The target, a DinB superfamily protein from Chitinophaga: MESQLTNTPTLQLLPEFESIAAELFEVLSSFTEEDINTIPFEGSWTAGQVGEHIYKSASGISHSLQGEVKQTDRDPGQKIEAIRDVFLNFDLKFTSPEFIRPSELPHDKTLLLRCLKIIMEEIRQQAQTQDLTAICLQSVLPGFGDLTRLELNYFIIFHTQRHIHQLKKIKSYC

The starting design, a 65-residue minibinder: MEEGELFLIIAGYYQGEDPEKIIKKLEKAIKYLEENPEEEKFDLKYAKQVLQEVKEGKKPPDDQI

The site was formed largely by two target loops, Asp91 to Arg101 and Ser139 to Gly145, with neighbouring helices supplying residues such as Lys79, Val86 and Phe87. The binder laid its first and third helices against these loops, while its C-terminal tail reached toward target Trp45 and Arg162. All structures, and all verdicts on whether a swap strengthened, weakened or preserved binding, were computed rather than measured. Each mutant was made from the best binder so far, the incumbent, and compared with it.

## Mutant 1: p.Glu5Asp and p.Ala11Leu

In the binder's first helix, Glu5 grazed target Gly143, and Ala11 rested on target Leu92 and Phe94. Put simply, the swaps were predicted to make the binder stick far less tightly. No reliable pose emerged. Leucine may have been too bulky for a space that suited a methyl group, although its effect was not isolated.

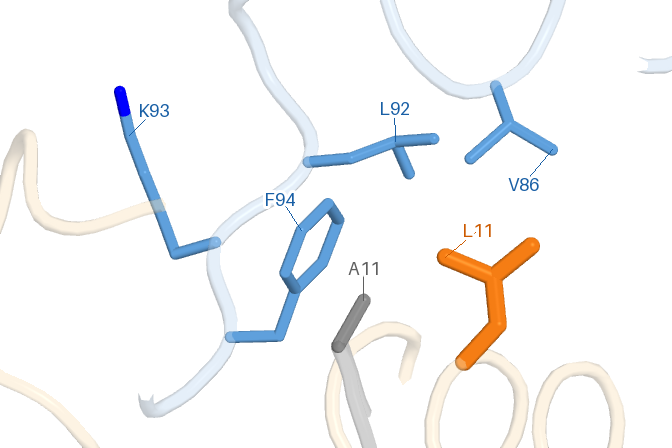
The p.Ala11Leu swap, with the old side chain gray, the new one orange, and target Val86, Leu92, Lys93 and Phe94 blue. Throughout, dashed lines are the polar contacts of just the one model drawn; the text counts only contacts that most of the models share.

## Mutant 2: p.Glu40Asn and p.Glu53Phe

Binder loop residue Glu40 skimmed target Leu137 to Ser139, while Glu53, in the third helix, formed a salt bridge with target Arg101. On a quick reading of the prediction, the pair seemed to hurt binding. The mutant could not be placed with confidence. Phenylalanine cannot form a salt bridge, which offered one possible cause.

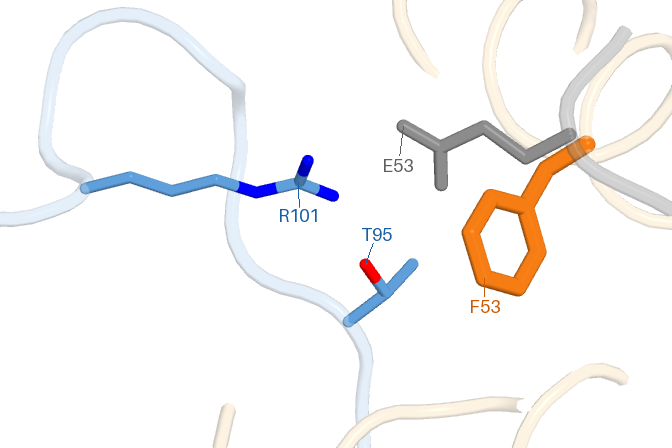
The p.Glu53Phe swap beside target Thr95 and Arg101.

## Mutant 3: p.Glu5Thr and p.Gln49Glu

Binder Glu5 lay at the edge of target Gly143; Gln49, in the third helix, hydrogen-bonded to the backbone of target Ser96 and Glu98 and leaned on Pro97 and Glu98. Set against the incumbent, this mutant was expected to bind more weakly. Its pose was uncertain. Glutamate keeps glutamine's shape but lacks its hydrogen-bond donor, which the target backbone may have needed.

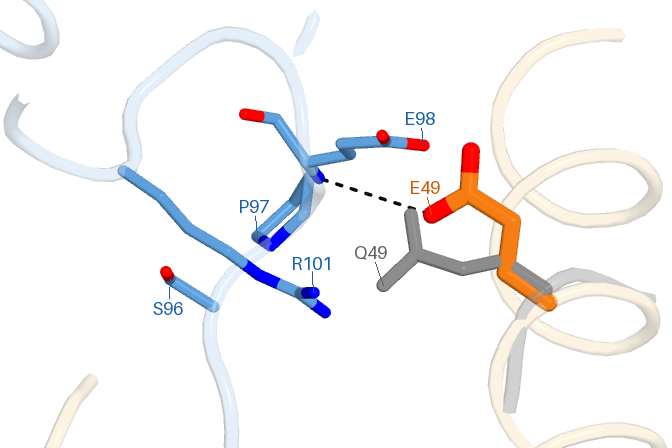
The p.Gln49Glu swap with target Ser96, Pro97, Glu98 and Arg101.

## Mutant 4: p.Glu3Asp

Near the binder's N terminus, Glu3 lay against target Phe144 and Lys79, forming a salt bridge with the latter. In plain terms, the swap made the modelled binder stick more tightly, and this mutant became the incumbent. Asp3 kept the same partners, so the contacts alone did not explain the gain. A shorter acid might sacrifice less flexibility in making the same ion pair.

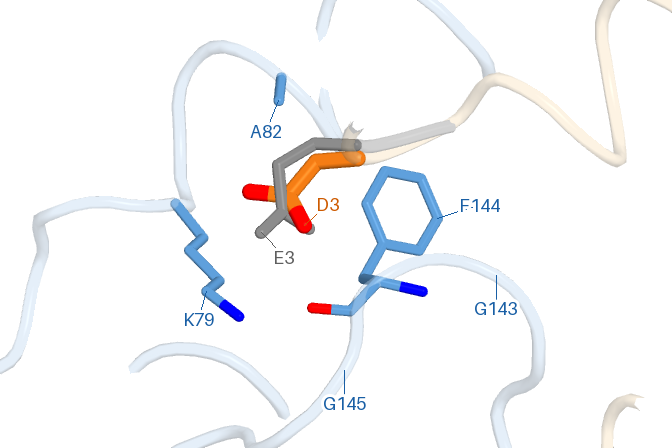
The p.Glu3Asp swap near target Lys79, Ala82 and Phe144.

## Mutant 5: p.Ile10Gly and p.Tyr46Lys

Ile10, in the binder's first helix, brushed target Lys93 to Thr95. Tyr46, in its third, contacted target Pro97 and Pro142 and hydrogen-bonded to the Thr95 backbone. In brief, the pair seemed to hurt predicted binding badly. No dependable complex was obtained. Lysine offered no flat ring for the prolines, and glycine may also have loosened the helix.

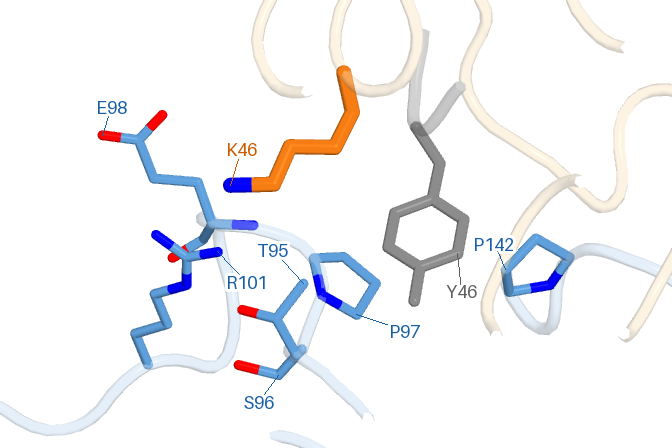
The p.Tyr46Lys swap, laid onto the earlier design's pose, with target Thr95, Pro97 and Pro142.

## Mutant 6: p.Asp3Phe and p.Ala11Ile

Binder Asp3 paired with target Lys79 beside Phe144, and binder Ala11 met target Leu92 and Phe94. Compared with the incumbent, the mutant bound far more weakly in the calculation. Its position remained unresolved. Lost charge at position 3 and crowding at position 11 were both plausible causes.

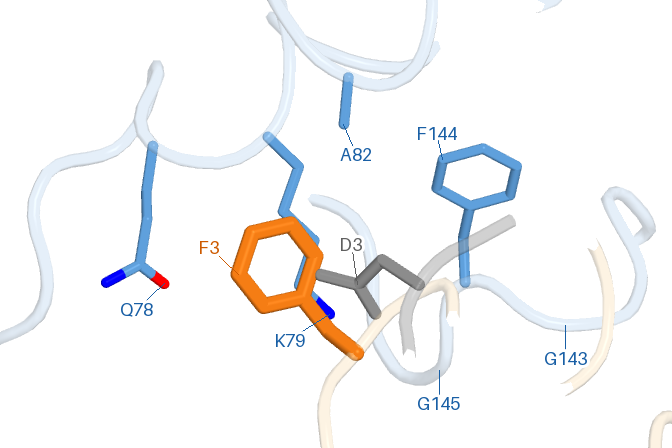
The p.Asp3Phe swap near target Gln78, Lys79 and Phe144.

## Mutant 7: p.Lys45Glu

Lys45, in the binder's third helix, had no lasting contact with the target. Simply put, reversing its charge was predicted to leave the binder sticking about as before, and the swap was not kept. Glu45 also stayed clear of the target, probably explaining the tolerance. A new backbone hydrogen bond between binder Gln64 and target Phe94 brought no evident benefit.

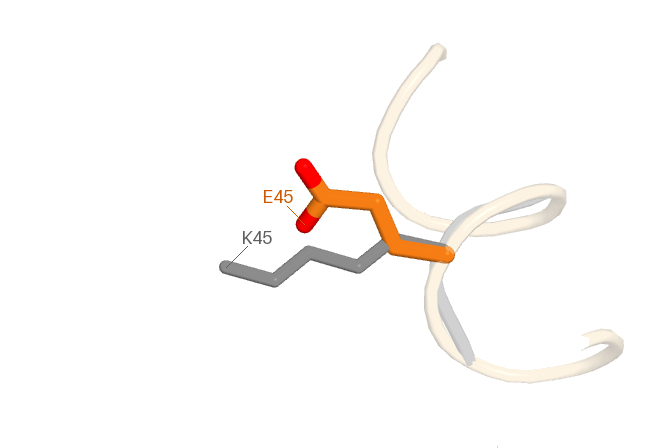
The p.Lys45Glu swap, with no target residue close enough to draw.

## Mutant 8: p.Glu39Ala

Binder loop residue Glu39 had no regular partner on the target. At a glance, the swap seemed neutral for computed binding, and the incumbent stayed. Ala39 found no partner either, suggesting that this side chain contributed little to recognition.

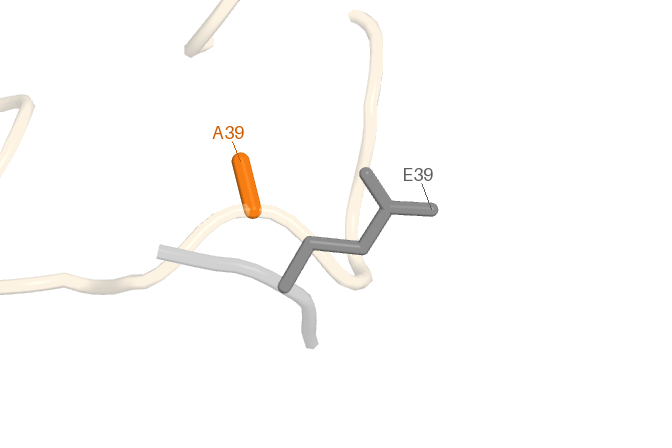
The p.Glu39Ala swap, with no target residue within drawing range.

## Mutant 9: p.Phe42His and p.Gln49Val

Phe42, in the binder's third helix, lay against target Pro97, Phe99, Val140 and Pro142; binder Gln49 bonded to the backbone of target Ser96 and Glu98. Next to the incumbent, the mutant was predicted to bind far more weakly. It had no convincing pose. Valine's side chain could not replace those hydrogen bonds, a likely cost, while histidine's share remained unknown.

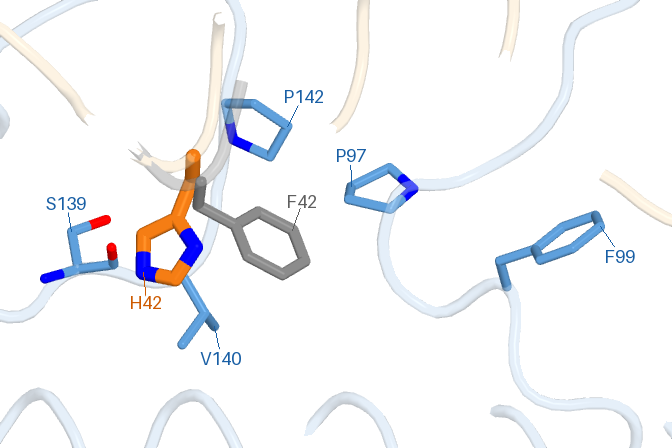
The p.Phe42His swap among target Pro97, Phe99, Val140 and Pro142.

## Mutant 10: p.Asp3Asn and p.Gln49Thr

Binder Asp3 supplied the salt bridge to target Lys79, and binder Gln49 reached the target backbone on either side of Pro97. Put simply, these swaps were expected to make the binder hold much less tightly. New contacts could not be assigned reliably. Polarity alone was apparently insufficient: asparagine lacked the charge, and threonine the reach.

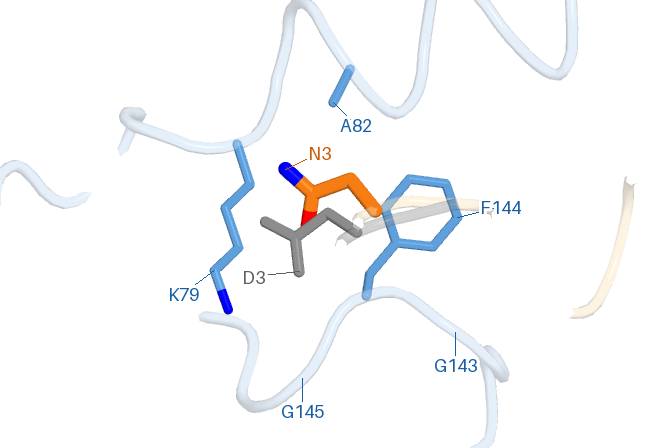
The p.Asp3Asn swap beside target Lys79, Ala82 and Phe144.

## Mutant 11: p.Glu5Trp and p.Glu53Ala

Binder Glu5 only just reached target Gly143, whereas binder Glu53 paired with target Arg101. In short, the swaps seemed to damage modelled binding severely. No trustworthy pose was found. Removing the acid at position 53 again accompanied a loss, though the bulky tryptophan could also have interfered.

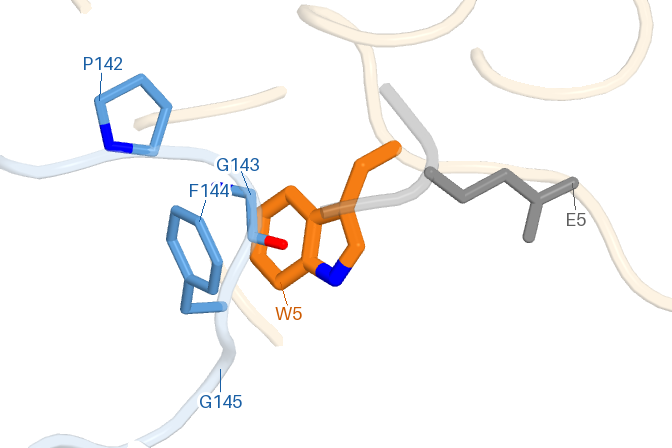
The p.Glu5Trp swap, laid onto the earlier design's pose, with target Pro142 to Gly145.

## Mutant 12: p.Glu40Lys and p.Phe42Ser

In the incumbent, Glu40 grazed target Gly145, and Phe42 covered the nonpolar target patch of Pro97, Phe99, Val140 and Pro142. Against that design, the mutant was predicted to bind more tightly, and both swaps were carried forward. Binder Lys40 lay on target Gly145 and hydrogen-bonded to the backbone of Leu141 and Gly145, while binder Ser42 merely skimmed the same loop. Lysine's ammonium group suits exposed carbonyls, and its bonds may have outweighed the lost aromatic packing, but neither swap was tested alone.

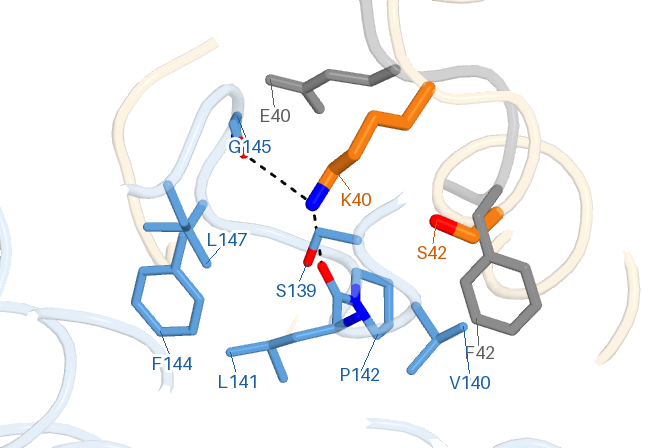
The p.Phe42Ser and p.Glu40Lys swaps with target Ser139 to Pro142 and Gly145.

## Mutant 13: p.Glu2Asp and p.Phe7Gln

Binder Glu2 brushed target Gly143. Phe7, in the first helix, nestled among target Val86, Phe87, Phe94 and Pro142 to Phe144. On a quick reading, the pair seemed to hurt predicted binding greatly. Binder Asp2 remained marginal; Gln7 kept target Val86 and Phe94 and bonded to the Pro142 backbone. That bond probably could not repay the loss of a ring from such a hydrophobic pocket.

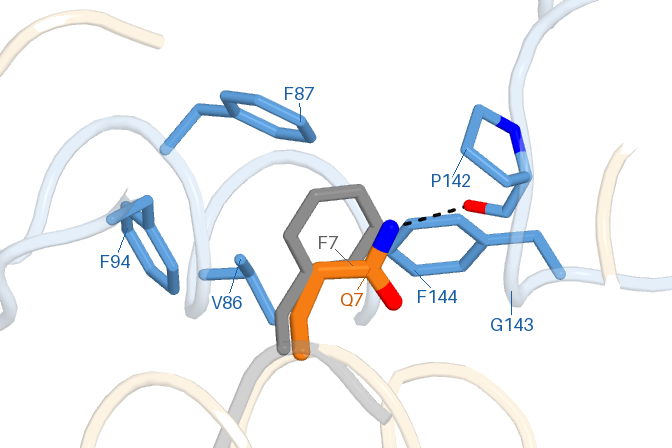
The p.Phe7Gln swap among target Val86, Phe87, Phe94, Pro142 and Phe144.

## Mutant 14: p.Phe7Asn and p.Ser42Glu

Binder Phe7 occupied that pocket, and Ser42 lightly met target Ser139 to Pro142. Relative to the incumbent, the mutant was computed to bind more weakly. Binder Asn7 retained only target Phe144, and Glu42 stayed peripheral. Binder Leu8 gained contact with target Leu92, while binder Lys40 traded its bonds to the target backbone for a salt bridge with Asp146. These adjustments apparently failed to offset a poorly filled pocket.

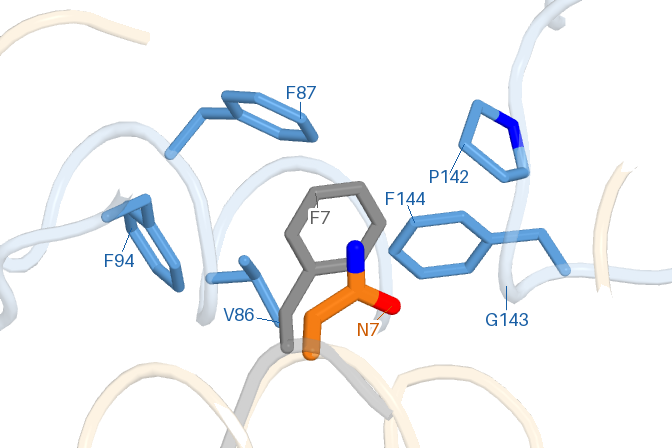
The p.Phe7Asn swap with target Val86, Phe87, Phe94 and Phe144.

## Mutant 15: p.Pro61Gly and p.Asp62Asn

In the binder's tail, Pro61 grazed target Gly43, and Asp62 rested on target Phe41 while pairing with target Lys93 and Lys169. Plainly stated, the swaps left the predicted grip about the same, and neither was kept. Binder Gly61 brushed target Lys93; binder Asn62 still met target Phe41 but lost the salt bridges. Those ion pairs seemed dispensable, perhaps because water competed for them.

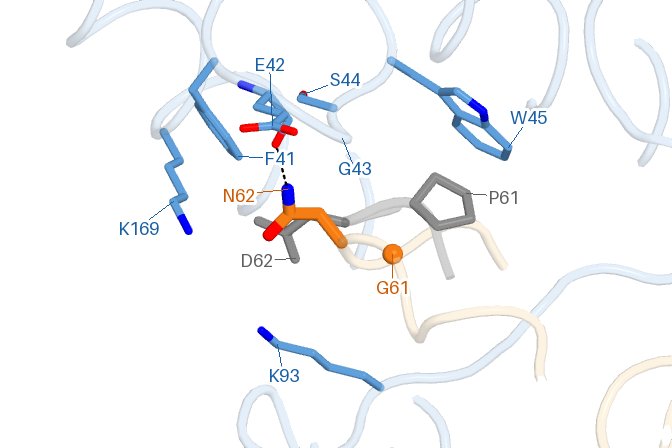
The p.Asp62Asn and p.Pro61Gly swaps near target Phe41, Gly43, Lys93 and Lys169.

## Mutant 16: p.Asp3His and p.Tyr14His

Binder Asp3 engaged target Lys79 and Phe144, and Tyr14, in the first helix, lay along target Lys93 to Thr95. In brief, the two histidines seemed to hurt computed binding. Binder His3 lost the salt bridge, which binder Glu2 took over, and His14 kept only target Lys93. Reduced packing at either position could have explained why the substitute ion pair did not suffice.

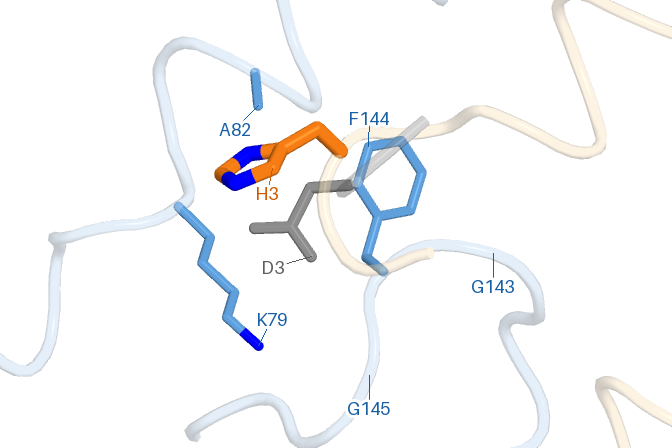
The p.Asp3His swap near target Lys79, Ala82, Gly143 and Phe144.

## Mutant 17: p.Gln49Arg

Binder Gln49 bonded to the backbone of target Ser96 and Glu98 and lay against Pro97 and Glu98. Set beside the incumbent, this single mutant was predicted to bind far more weakly. Arg49 lost those bonds and only skimmed target Thr95 to Pro97. Since arginine has ample donors, glutamine's advantage probably lay also in its length and geometry.

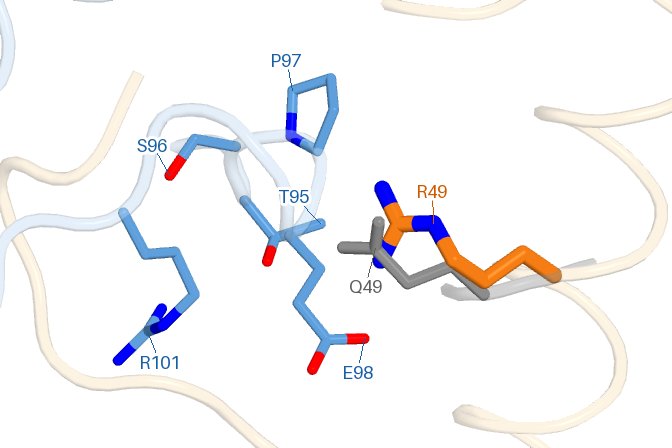
The p.Gln49Arg swap with target Thr95 to Glu98 and Arg101.

## Mutant 18: p.Val50Ala and p.Pro60Leu

Val50, in the binder's third helix, scarcely reached target Thr95, and Pro60, in its tail, had no persistent contact. Put simply, the swaps made the modelled binder stick more tightly, and both were kept. Ala50 stood clear, whereas Leu60 lay along target Lys93 to Thr95 and hydrogen-bonded through its own backbone to Lys93. Binder Glu53 and Lys58 settled against target Thr95, Glu53 adding a hydrogen bond, while binder Gln49 lost its packing against target Pro97. Replacing proline may have freed the tail, and alanine may have made room; their shares could not be separated.

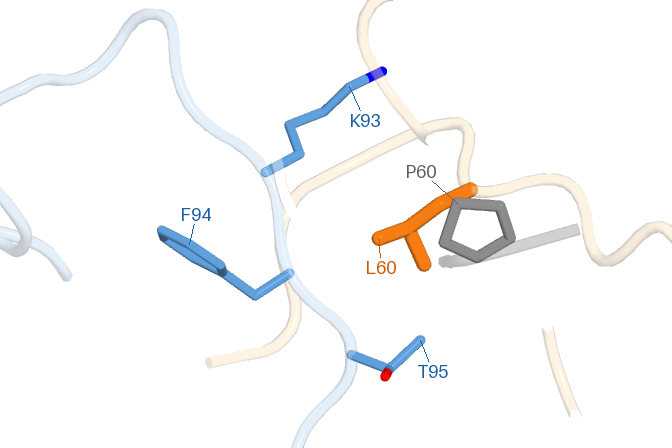
The p.Pro60Leu swap beside target Lys93, Phe94 and Thr95.

## The resulting design

Mutant 18 was the best design overall, carrying p.Glu3Asp, p.Glu40Lys, p.Phe42Ser, p.Val50Ala and p.Pro60Leu. It was predicted to bind far better than the starting design, with a confidently modelled interface.

Its sequence: MEDGELFLIIAGYYQGEDPEKIIKKLEKAIKYLEENPEEKKSDLKYAKQALQEVKEGKKLPDDQI

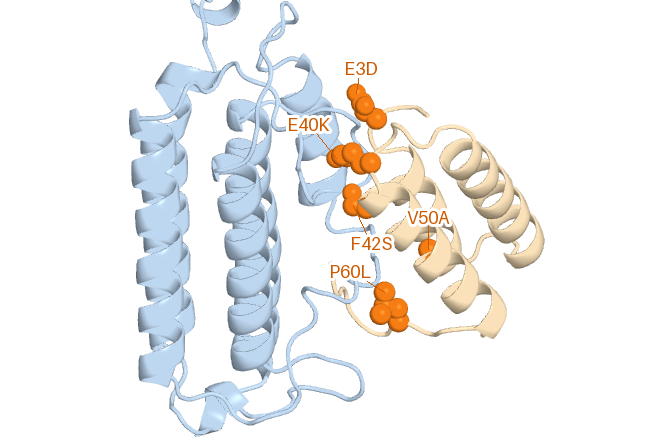
The whole final complex, with the target pale blue, the binder pale orange, and side chains that differ from the start as orange spheres.

The predictions favored a hydrophobic centre in the binder's first helix: aromatic Phe7 in the pocket around target Phe87, Phe94 and Phe144, small Ala11 against target Leu92, and Tyr14 along target Lys93 and Thr95. Around it, they favored side chains that hydrogen-bonded to the target's loop backbones, namely binder Gln49, Tyr46 and Lys40, the last alongside Ser42. Acids suited binder positions 3 and 53, opposite target Lys79 and Arg101, with aspartate preferred at 3. Binder Leu60, introduced with Ala50, extended the contact along target Lys93 to Thr95. Binder Gly4, Asp43 and Asp63 to Ile65 also lay in the interface but were never varied.

The predictions disfavored polar amides at binder position 7, bulk at 11, loss of the acid at 3 or 53, lysine at 46 combined with glycine at 10, and every replacement tried for Gln49. Of these preferences, only those at positions 3 and 49 had support from single swaps; the rest were inferred from pairs. The charges at binder positions 39, 45 and 62 appeared to matter little.